How do you grip a surface where oily rings sit right beside negative charges? This site on a bacterial cupin domain-containing protein mixes phenylalanines, which favor being covered, with glutamates, which are costly to bury without a polar partner.

The target's sequence is: MAAPDSARAWIEALGLQAHPEGGWYREVYRSPERVAAEGLPERYTGPRSLGTSIYFLMTGDRPTRFHRLRSDETWHFHAGSGAVVHLLIEGAGYARGLVGLDVDAGERPQVQIPRGAWFAATVNDPDGYTLVGCTVQPGFEFEDFELGQRDALLASFPDHRDVILRGT

The starting design, a helical minibinder of 69 residues, is: GVANIDIEELLKMDSGEIMDMMHEMTPDELEELAEKIKKAVAETGDPKVAFHLRKILQYLELFIELRKQ

Structure prediction before any mutation:
Amino acid sequence: MAAPDSARAWIEALGLQAHPEGGWYREVYRSPERVAAEGLPERYTGPRSLGTSIYFLMTGDRPTRFHRLRSDETWHFHAGSGAVVHLLIEGAGYARGLVGLDVDAGERPQVQIPRGAWFAATVNDPDGYTLVGCTVQPGFEFEDFELGQRDALLASFPDHRDVILRGT
Amino acid sequence: GVANIDIEELLKMDSGEIMDMMHEMTPDELEELAEKIKKAVAETGDPKVAFHLRKILQYLELFIELRKQ
């Protein structure tokens, strides 16, 4: 049986839903085991699941919106075009992770997004898609999420206007 | 119809459950939930509960934006 070969086919096969920040997603795992706030680093204000995992699909016709998490996140390449994860890191500036299978071009199947980094992504093939798994430990909660605001990001990263405008 | 969830039930749900619920709600139901949350934020005396509800509300407002497109 052939693997899906289009964004639409993957969205249907995996039951993905539109994400308001861009792309399509589905949470496929949330650990039933929880850690109380006292067992977590001090930046957490309440209990968390041990971990969460989602499918996430992006298309080449639009970048995702900049956001950051209180937790580290790993992207795991599954299918399609390679993609660029654009990172804005206070004190360090702009960095990028190349997620995909073209090792000669510097792509890697796993890309780490450190906590506190602002990130957004673009798909290399403008007519294509990128499907990844995203794992977050401890597990994702709304309290850990912050949407990037254009004027604040431009103030903090004035040398990176073009990427900020595309992702806000 | 309108989702009939009360705030006590909402506070027991994890973020994955809340996102699943929001995907099933109509635009009118999402707006009604937003109004319930705003009232609960105004009424609670517990700053941790208020913060939690505000974070839910922020994400809910993104879903409302999505449905207007």
């Amino acid at each position: 049986m052939a693997a899906p070969d289009s964004a639409r086919a993957w969205i249907e096969a995996l039951g993905l839903q539109a994400h308001p920040e861009g792309g399509w997603y589905r949470e496929v795992y949330r650990s039933p085991e929880r850690v109380a706030a006292e067992g977590l680093p001090e930046r957490y204000t309440g209990p968390r699941s041990l971990g969460t995992s989602i499918y996430f699909l992006m298309t080449g016709d639009r970048p995702t919106r900049f956001h950051r998490l209180r937790s580290d996140e790993t992207w795991h390449f599954h299918a399609g075009s390679g993609a660029v994860v654009h990172l804005l890191i206070e004190g360090a500036g702009y960095a990028r992770g190349l997620v995909g299978l073209d090792v000669d071009a510097g792509e890697r199947p796993q890309v780490q997004i450190p906590r506190g980094a602002w990130f957004a992504a673009t798909v290399n093939d403008p007519d294509g898609y990128t499907l990844v798994g995203c794992t977050v430990q401890p597990g994702f909660e709304f309290e850990d999420f912050e949407l990037g605001q254009r004027d604040a990001l431009l103030a903090s990263f004035p040398d990176h206007r073009d990427v900020i405008l595309r992702g806000t | 119809g309108v989702a009939n969830i009360d705030i006590e039930e909402l506070l027991k749900m994890d973020s994955g459950e809340i996102m699943d619920m929001m995907h099933e709600m109509t635009p009118d139901e999402l707006e009604e939930l937003a109004e319930k949350i705003k009232k609960a934020v105004a009424e609670t005396g517990d700053p941790k509960v208020a913060f939690h509800l505000r974070k839910i509300l922020q994400y809910l407002e993104l879903f409302i934006e999505l449905r207007k497109q």

Every structure and every change in binding described here comes from computer prediction, with nothing tested at the bench. Each variant is built on the best design so far, called the template, and substitutions are always in the binder.

Is there any binding benefit from histidine 23 to threonine together with lysine 55 to arginine? His23, on the binder's second helix, rests against the target's Gln17 and hydrogen-bonds to its Tyr25. Lys55, on the fourth helix, lies across the target's Phe142 and Glu143 and hydrogen-bonds to its Phe145 backbone.

None. The pair is a large predicted liability, leaving no reliable bound arrangement. Either original side chain may depend on a precise fit.

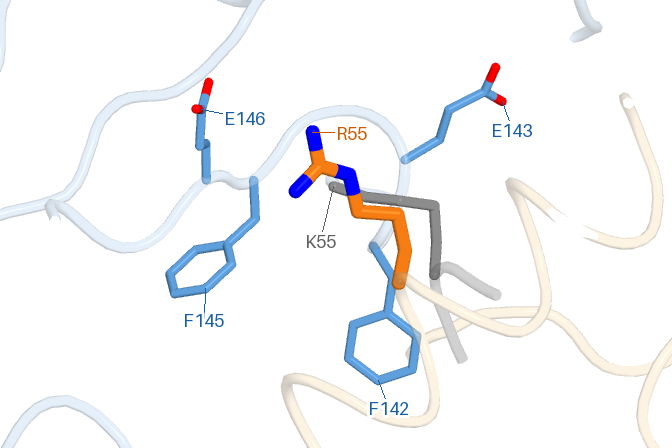
Lysine 55 to arginine, with the old side chain in gray, the new one in orange, and target residues Phe142, Glu143, Phe145 and Glu146 in blue. These views use one predicted model apiece and draw its polar contacts as dashes; some don't hold up in repeat predictions, and the text doesn't count them.

Does binding drop with tyrosine 59 to tryptophan and leucine 62 to methionine? Tyr59 sits among the target's Pro20, Phe142 and Phe145 and hydrogen-bonds to its Glu21, while Leu62 meets the target's Pro20, Phe145 and Leu147.

No, predicted binding holds steady, and the template stays. Trp59 trades the hydrogen bond for contact with the target's His19 and Phe140, and Met62 keeps leucine's partners. This patch seems to accept more than one large nonpolar shape.

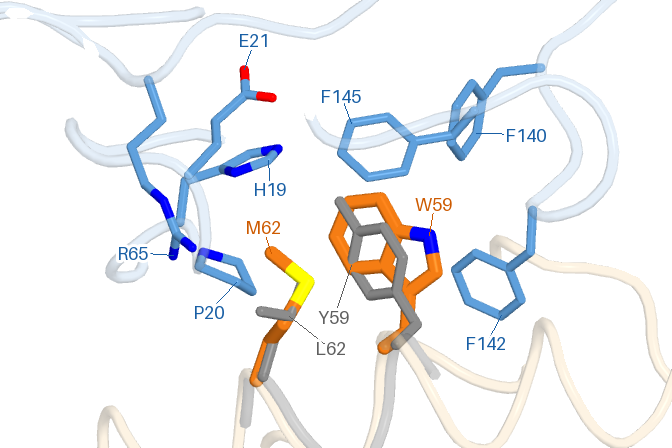
Tyrosine 59 to tryptophan and leucine 62 to methionine, near the target's His19, Pro20, Phe140, Phe142 and Phe145.

Will lysine 55 to tryptophan and phenylalanine 63 to valine let the binder engage more strongly? Lys55 supplies that hydrogen bond to the target's backbone, and Phe63 leans on the target's Pro20.

No, far less strongly in the prediction, which cannot settle where the binder sits. Crowding at position 55 and lost coverage at 63 are both plausible causes.

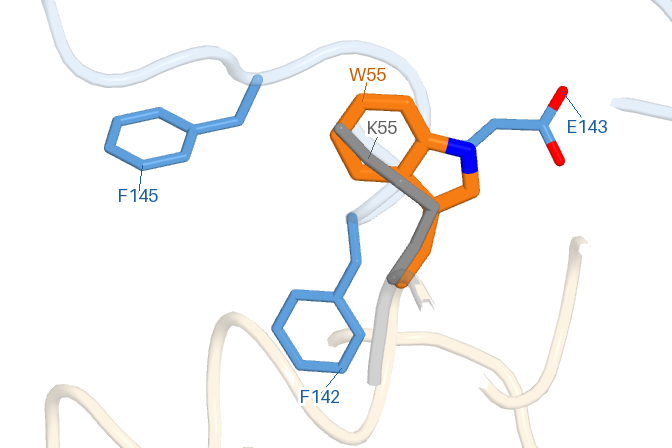
Lysine 55 to tryptophan, beside the target's Phe142, Glu143 and Phe145.

Is anything gained from aspartate 14 to asparagine with lysine 55 to phenylalanine? Asp14, in a binder loop, forms a salt bridge with the target's Arg30, while Lys55 reaches the target's Phe145 backbone.

Nothing, and the predicted loss is large. Asn14 still touches Arg30, but without a charge to pair. Phe55 preserves lysine's packing but cannot make its hydrogen bond, and the binder's His52 loses a bond to the target's Glu143. Packing alone apparently cannot replace these polar links.

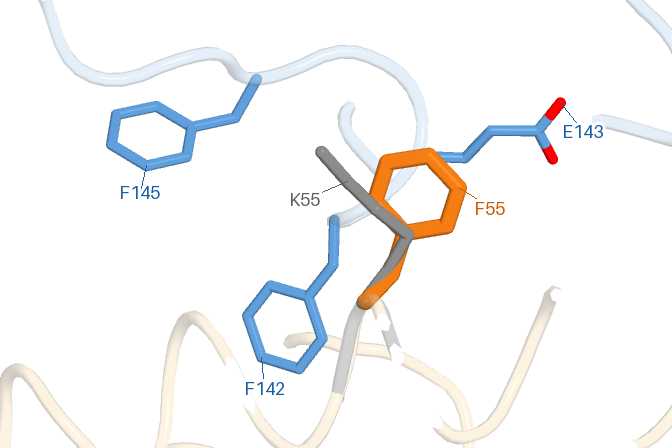
Lysine 55 to phenylalanine, with the target's Phe142, Glu143 and Phe145.

Consider aspartate 14 to serine, phenylalanine 63 to tryptophan and glutamate 65 to isoleucine: does binding drop? The old residues respectively pair with the target's Arg30, cover its Pro20 and graze its Arg65.

Yes, modelled binding drops sharply. No trustworthy complex emerges, so contacts cannot tell us which substitution is responsible.

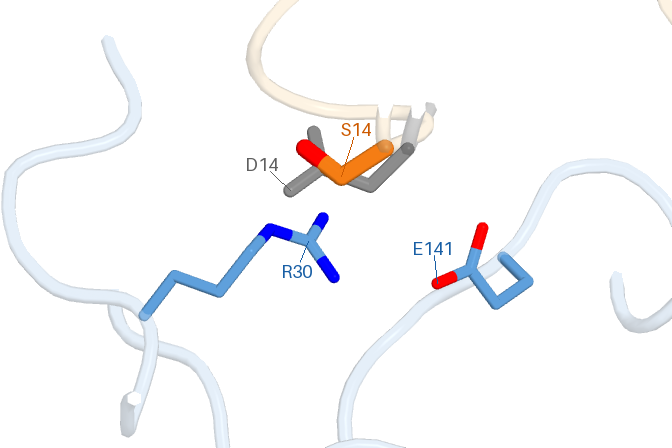
Aspartate 14 to serine, near the target's Arg30 and Glu141.

Will glycine 16 to aspartate and tyrosine 59 to glycine strengthen the hold? Gly16 only brushes the target's Glu27 and Arg30, whereas Tyr59 nestles among the target's rings.

No, the predicted hold is weaker. Asp16 puts a negative charge beside Glu27, Gly59 makes no lasting contact, and the binder's Ile56 comes away from the target's Phe142. Repulsion and the missing ring could both contribute, as could glycine's tendency to loosen a helix.

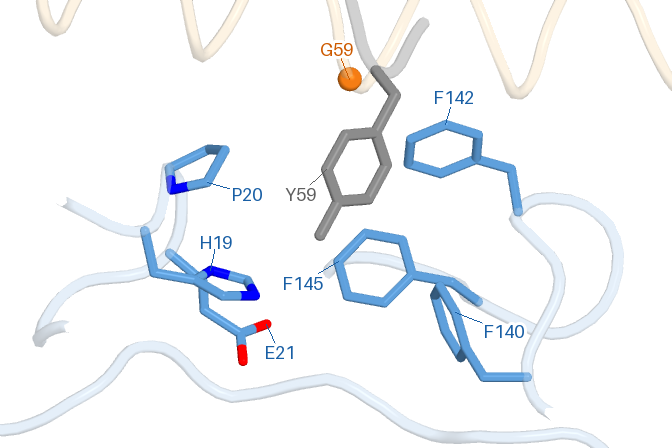
Tyrosine 59 to glycine, with the target's Pro20, Glu21, Phe142 and Phe145.

Does binding benefit from isoleucine 18 to phenylalanine and methionine 19 to valine? Both old residues press against the target's Phe142, and Met19 also reaches the target's Tyr25.

No, the computed penalty is severe, and the binder's placement becomes uncertain. Enlarging one side chain while shortening its neighbor may spoil the fit around Phe142.

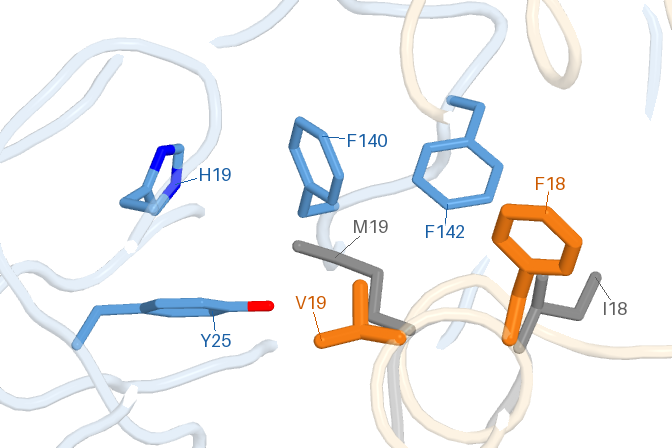
Isoleucine 18 to phenylalanine and methionine 19 to valine, near the target's His19, Tyr25, Phe140 and Phe142.

Take histidine 52 to arginine with tyrosine 59 to phenylalanine: does binding fall? His52 hydrogen-bonds to the target's Glu143, and Tyr59 combines ring packing with a bond to the target's Glu21.

No, predicted binding climbs, and this variant becomes the template. Arg52 forms salt bridges with the target's Glu141 and Glu143. Phe59 gives up the Glu21 bond but stays against the target's Phe142 and Phe145. A long, positive side chain should suit those glutamates, and a plain ring those phenylalanines, although the two contributions cannot be separated here.

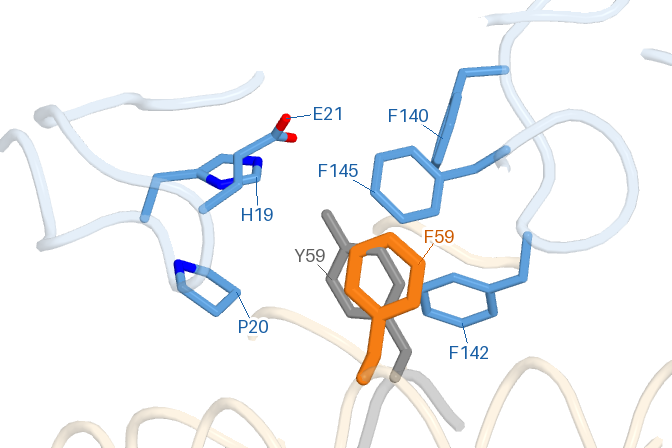
Tyrosine 59 to phenylalanine, among the target's Pro20, Glu21, Phe140, Phe142 and Phe145.

Will histidine 23 to serine and phenylalanine 59 to tyrosine make the binder engage more strongly? In the new template, His23 touches the target's Gln17 and Tyr25, and Phe59 the target's Phe142 and Phe145.

No, less strongly, as modelled. Ser23 hydrogen-bonds to Gln17 but loses Tyr25. Tyr59 regains its bond to the target's Glu21, and the binder's Glu65 pairs with the target's Arg65. Those additions do not save the variant, perhaps because the Tyr25 contact is worth more.

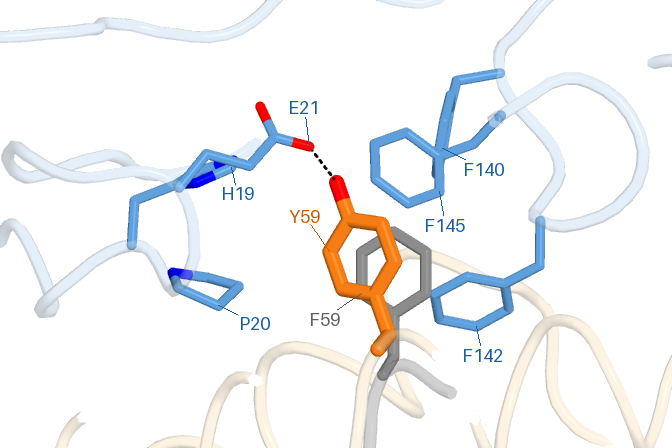
Phenylalanine 59 to tyrosine, among the target's Pro20, Glu21, Phe140, Phe142 and Phe145.

Any benefit from methionine 19 to isoleucine alongside histidine 23 to serine? Met19 now spans the target's Pro20, Tyr25 and Phe142, and His23 hydrogen-bonds to that same Tyr25.

None, as the pair is a predicted liability. Ile19 no longer reaches Pro20, and Ser23 again holds only the target's Gln17. Serine's presence in both setbacks suggests it is too short, though it is never tested alone.

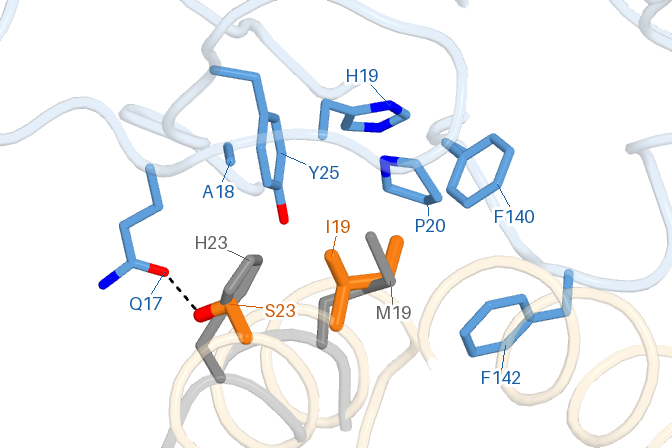
Methionine 19 to isoleucine and histidine 23 to serine, near the target's Gln17, Pro20, Tyr25 and Phe142.

Does binding drop with aspartate 20 to glutamine, glutamine 58 to methionine and leucine 62 to methionine? Asp20 has no consistent partner, Gln58 skims the target's Phe145 and Leu147, and Leu62 rests on the target's Pro20 and Leu147.

No, it is predicted to rise, and all three substitutions enter the template. Met58 settles against Phe145, Met62 adds contact with the target's Glu21, and Gln20 just brushes the target's Gln17. Better nonpolar coverage of Phe145 is a plausible reason, though no single substitution can claim the gain.

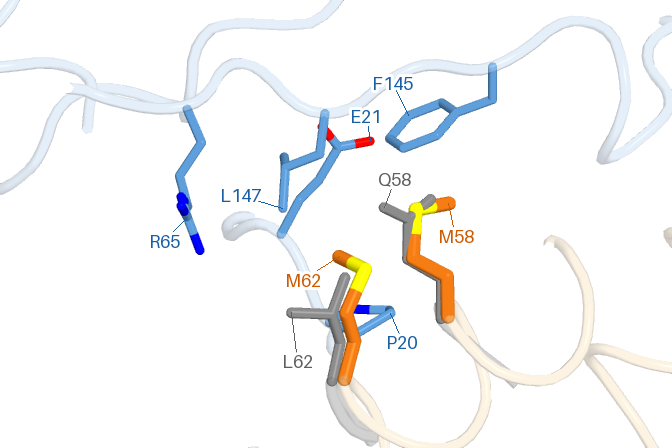
Glutamine 58 to methionine and leucine 62 to methionine, with the target's Pro20, Glu21, Phe145 and Leu147.

Will histidine 23 to asparagine, phenylalanine 51 to lysine and methionine 62 to valine tighten the grip? The old residues respectively meet the target's Gln17 and Tyr25, its Glu143, and its Pro20, Glu21 and Leu147.

No, the modelled grip is far weaker. Asn23 loses Tyr25, Val62 retains only Pro20, and the binder's Leu66 leaves the target's Ala18. Lys51 finds no stable partner, so a positive charge near a glutamate does not guarantee a salt bridge. The scattered losses probably add up.

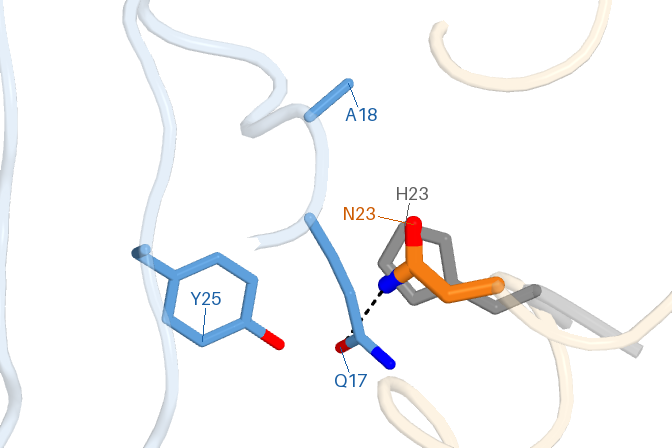
Histidine 23 to asparagine, beside the target's Gln17, Ala18 and Tyr25.

Is there any advantage in methionine 58 to glutamine with phenylalanine 63 to serine? Met58 covers the target's Phe145, and Phe63 the target's Pro20.

None, and the predicted cost is large. Gln58 only skims the surface, Ser63 falls out of contact, and the binder's His23 loses the target's Tyr25. Removing nonpolar support from one helix may unseat the other as well.

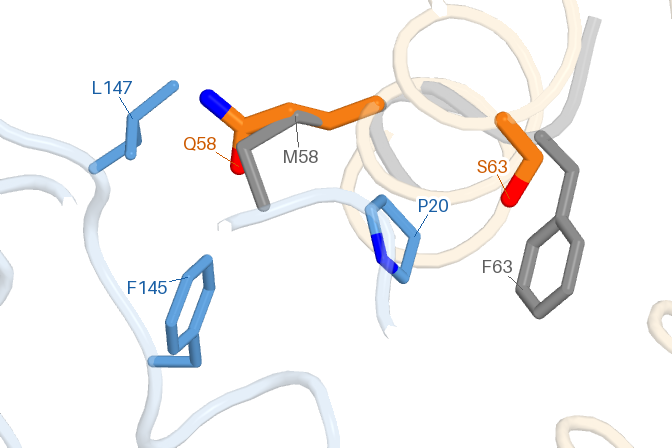
Methionine 58 to glutamine and phenylalanine 63 to serine, near the target's Pro20, Phe145 and Leu147.

Judge the variant with glutamine 20 to lysine, proline 27 to leucine and arginine 52 to histidine: does binding drop? Gln20 grazes the target's Gln17, Pro27 has no regular contact, and Arg52 bridges the target's Glu141 and Glu143.

Yes, computed binding drops. Neither Lys20 nor Leu27 engages the target. His52 hydrogen-bonds to Glu143 without the salt bridges, and the binder's Lys48 loses a bond to the target's Thr45 backbone. The lost charge pairing is the likeliest cause, though the other substitutions may contribute.

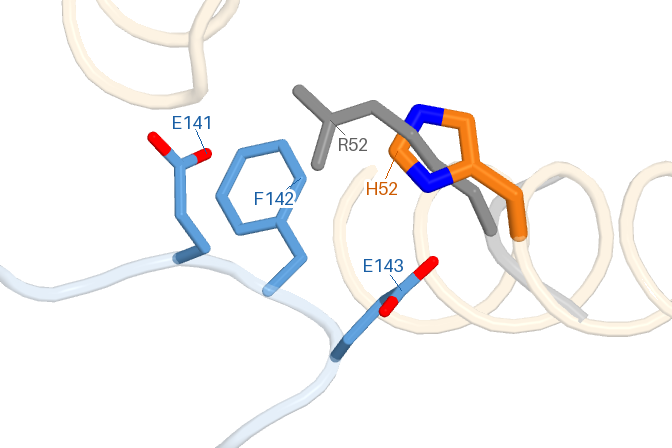
Arginine 52 to histidine, beside the target's Glu141, Phe142 and Glu143.

Will aspartate 14 to asparagine and phenylalanine 51 to tyrosine let the binder hold on more strongly? Asp14 pairs with the target's Arg30, and Phe51 lies against the target's Glu143.

No, about as strongly by prediction, so the template stays. Asn14 forfeits the salt bridge, while Tyr51 adds hydrogen bonds to the target's Arg70 and Glu143 backbone. The effects may cancel, or both may be small. Asparagine's tolerance here also points toward Lys55 as the more important loss when positions 14 and 55 change together.

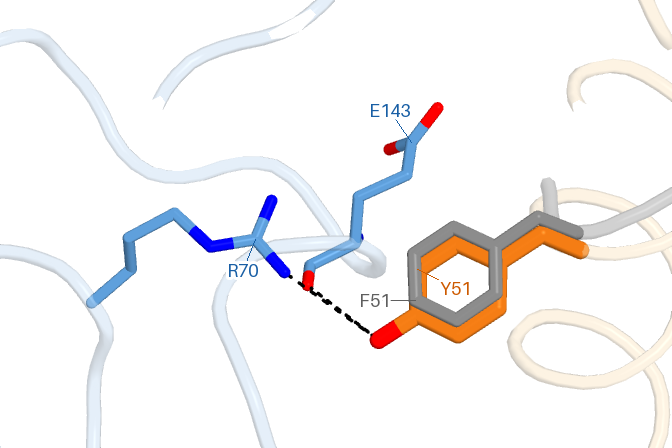
Phenylalanine 51 to tyrosine, with the target's Arg70 and Glu143.

Is there any benefit from threonine 26 to serine combined with aspartate 14 to asparagine and phenylalanine 51 to tyrosine? Thr26 sits in a binder loop with no lasting target contact, while the other two meet the target's Arg30 and Glu143 as before.

No benefit and no harm are predicted, and the template is kept. Asn14 and Tyr51 repeat their contacts, and Ser26 stays off the interface, which probably explains why it changes so little.

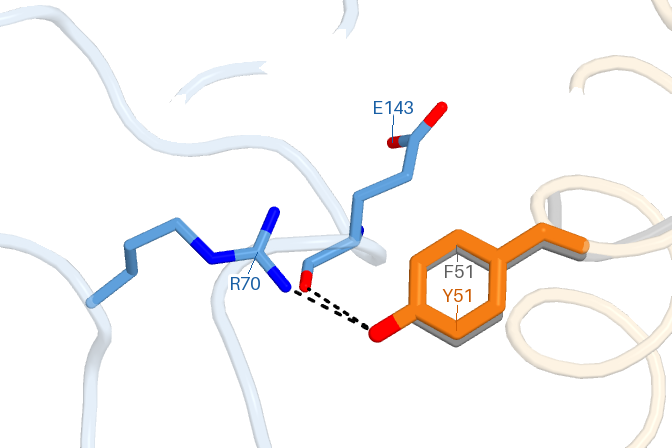
Phenylalanine 51 to tyrosine in this variant, beside the target's Arg70 and Glu143.

The best design overall carries aspartate 20 to glutamine, histidine 52 to arginine, glutamine 58 to methionine, tyrosine 59 to phenylalanine and leucine 62 to methionine. It is predicted to bind far better than the start, with a confidently modelled interface.

Its sequence is: GVANIDIEELLKMDSGEIMQMMHEMTPDELEELAEKIKKAVAETGDPKVAFRLRKILMFLEMFIELRKQ

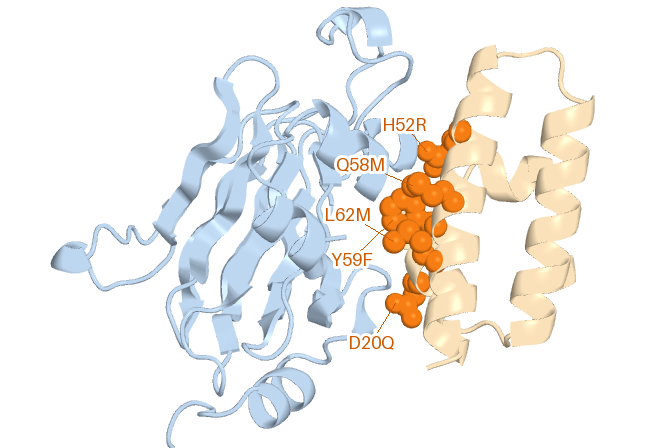
The final complex, with the target in pale blue, the binder in pale orange and side chains that differ from the start as orange spheres.

The predictions favor a binder that covers the target's Pro20, Phe142 and Phe145 with sizeable nonpolar side chains. The binder's Ile18, Met19, Ile56, Met58, Phe59, Met62 and Phe63 share that job, with some freedom in the choice of aromatic ring at 59 and between leucine and methionine at 62.

Around that core, they favor polar groups with enough reach: arginine at binder position 52 for the target's Glu141 and Glu143, lysine at 55 for its Phe145 backbone, and histidine at 23 for its Tyr25. The binder's Ser15 also hydrogen-bonds to the target's Glu141 and Phe142 backbone, though it is never varied. Binder position 51 accepts phenylalanine or tyrosine, and the salt bridge at 14 looks dispensable, at least alongside that tyrosine.

Because the substitutions come in groups, the warnings are inferences. The predictions disfavor replacing the binder's Lys55, even with arginine, shortening its side chains at 19, 23, 59, 62 or 63, and placing an acid next to the target's Glu27. Extra bulk at binder positions 18 and 63, like lysine at 51, appears only in variants predicted to bind far worse.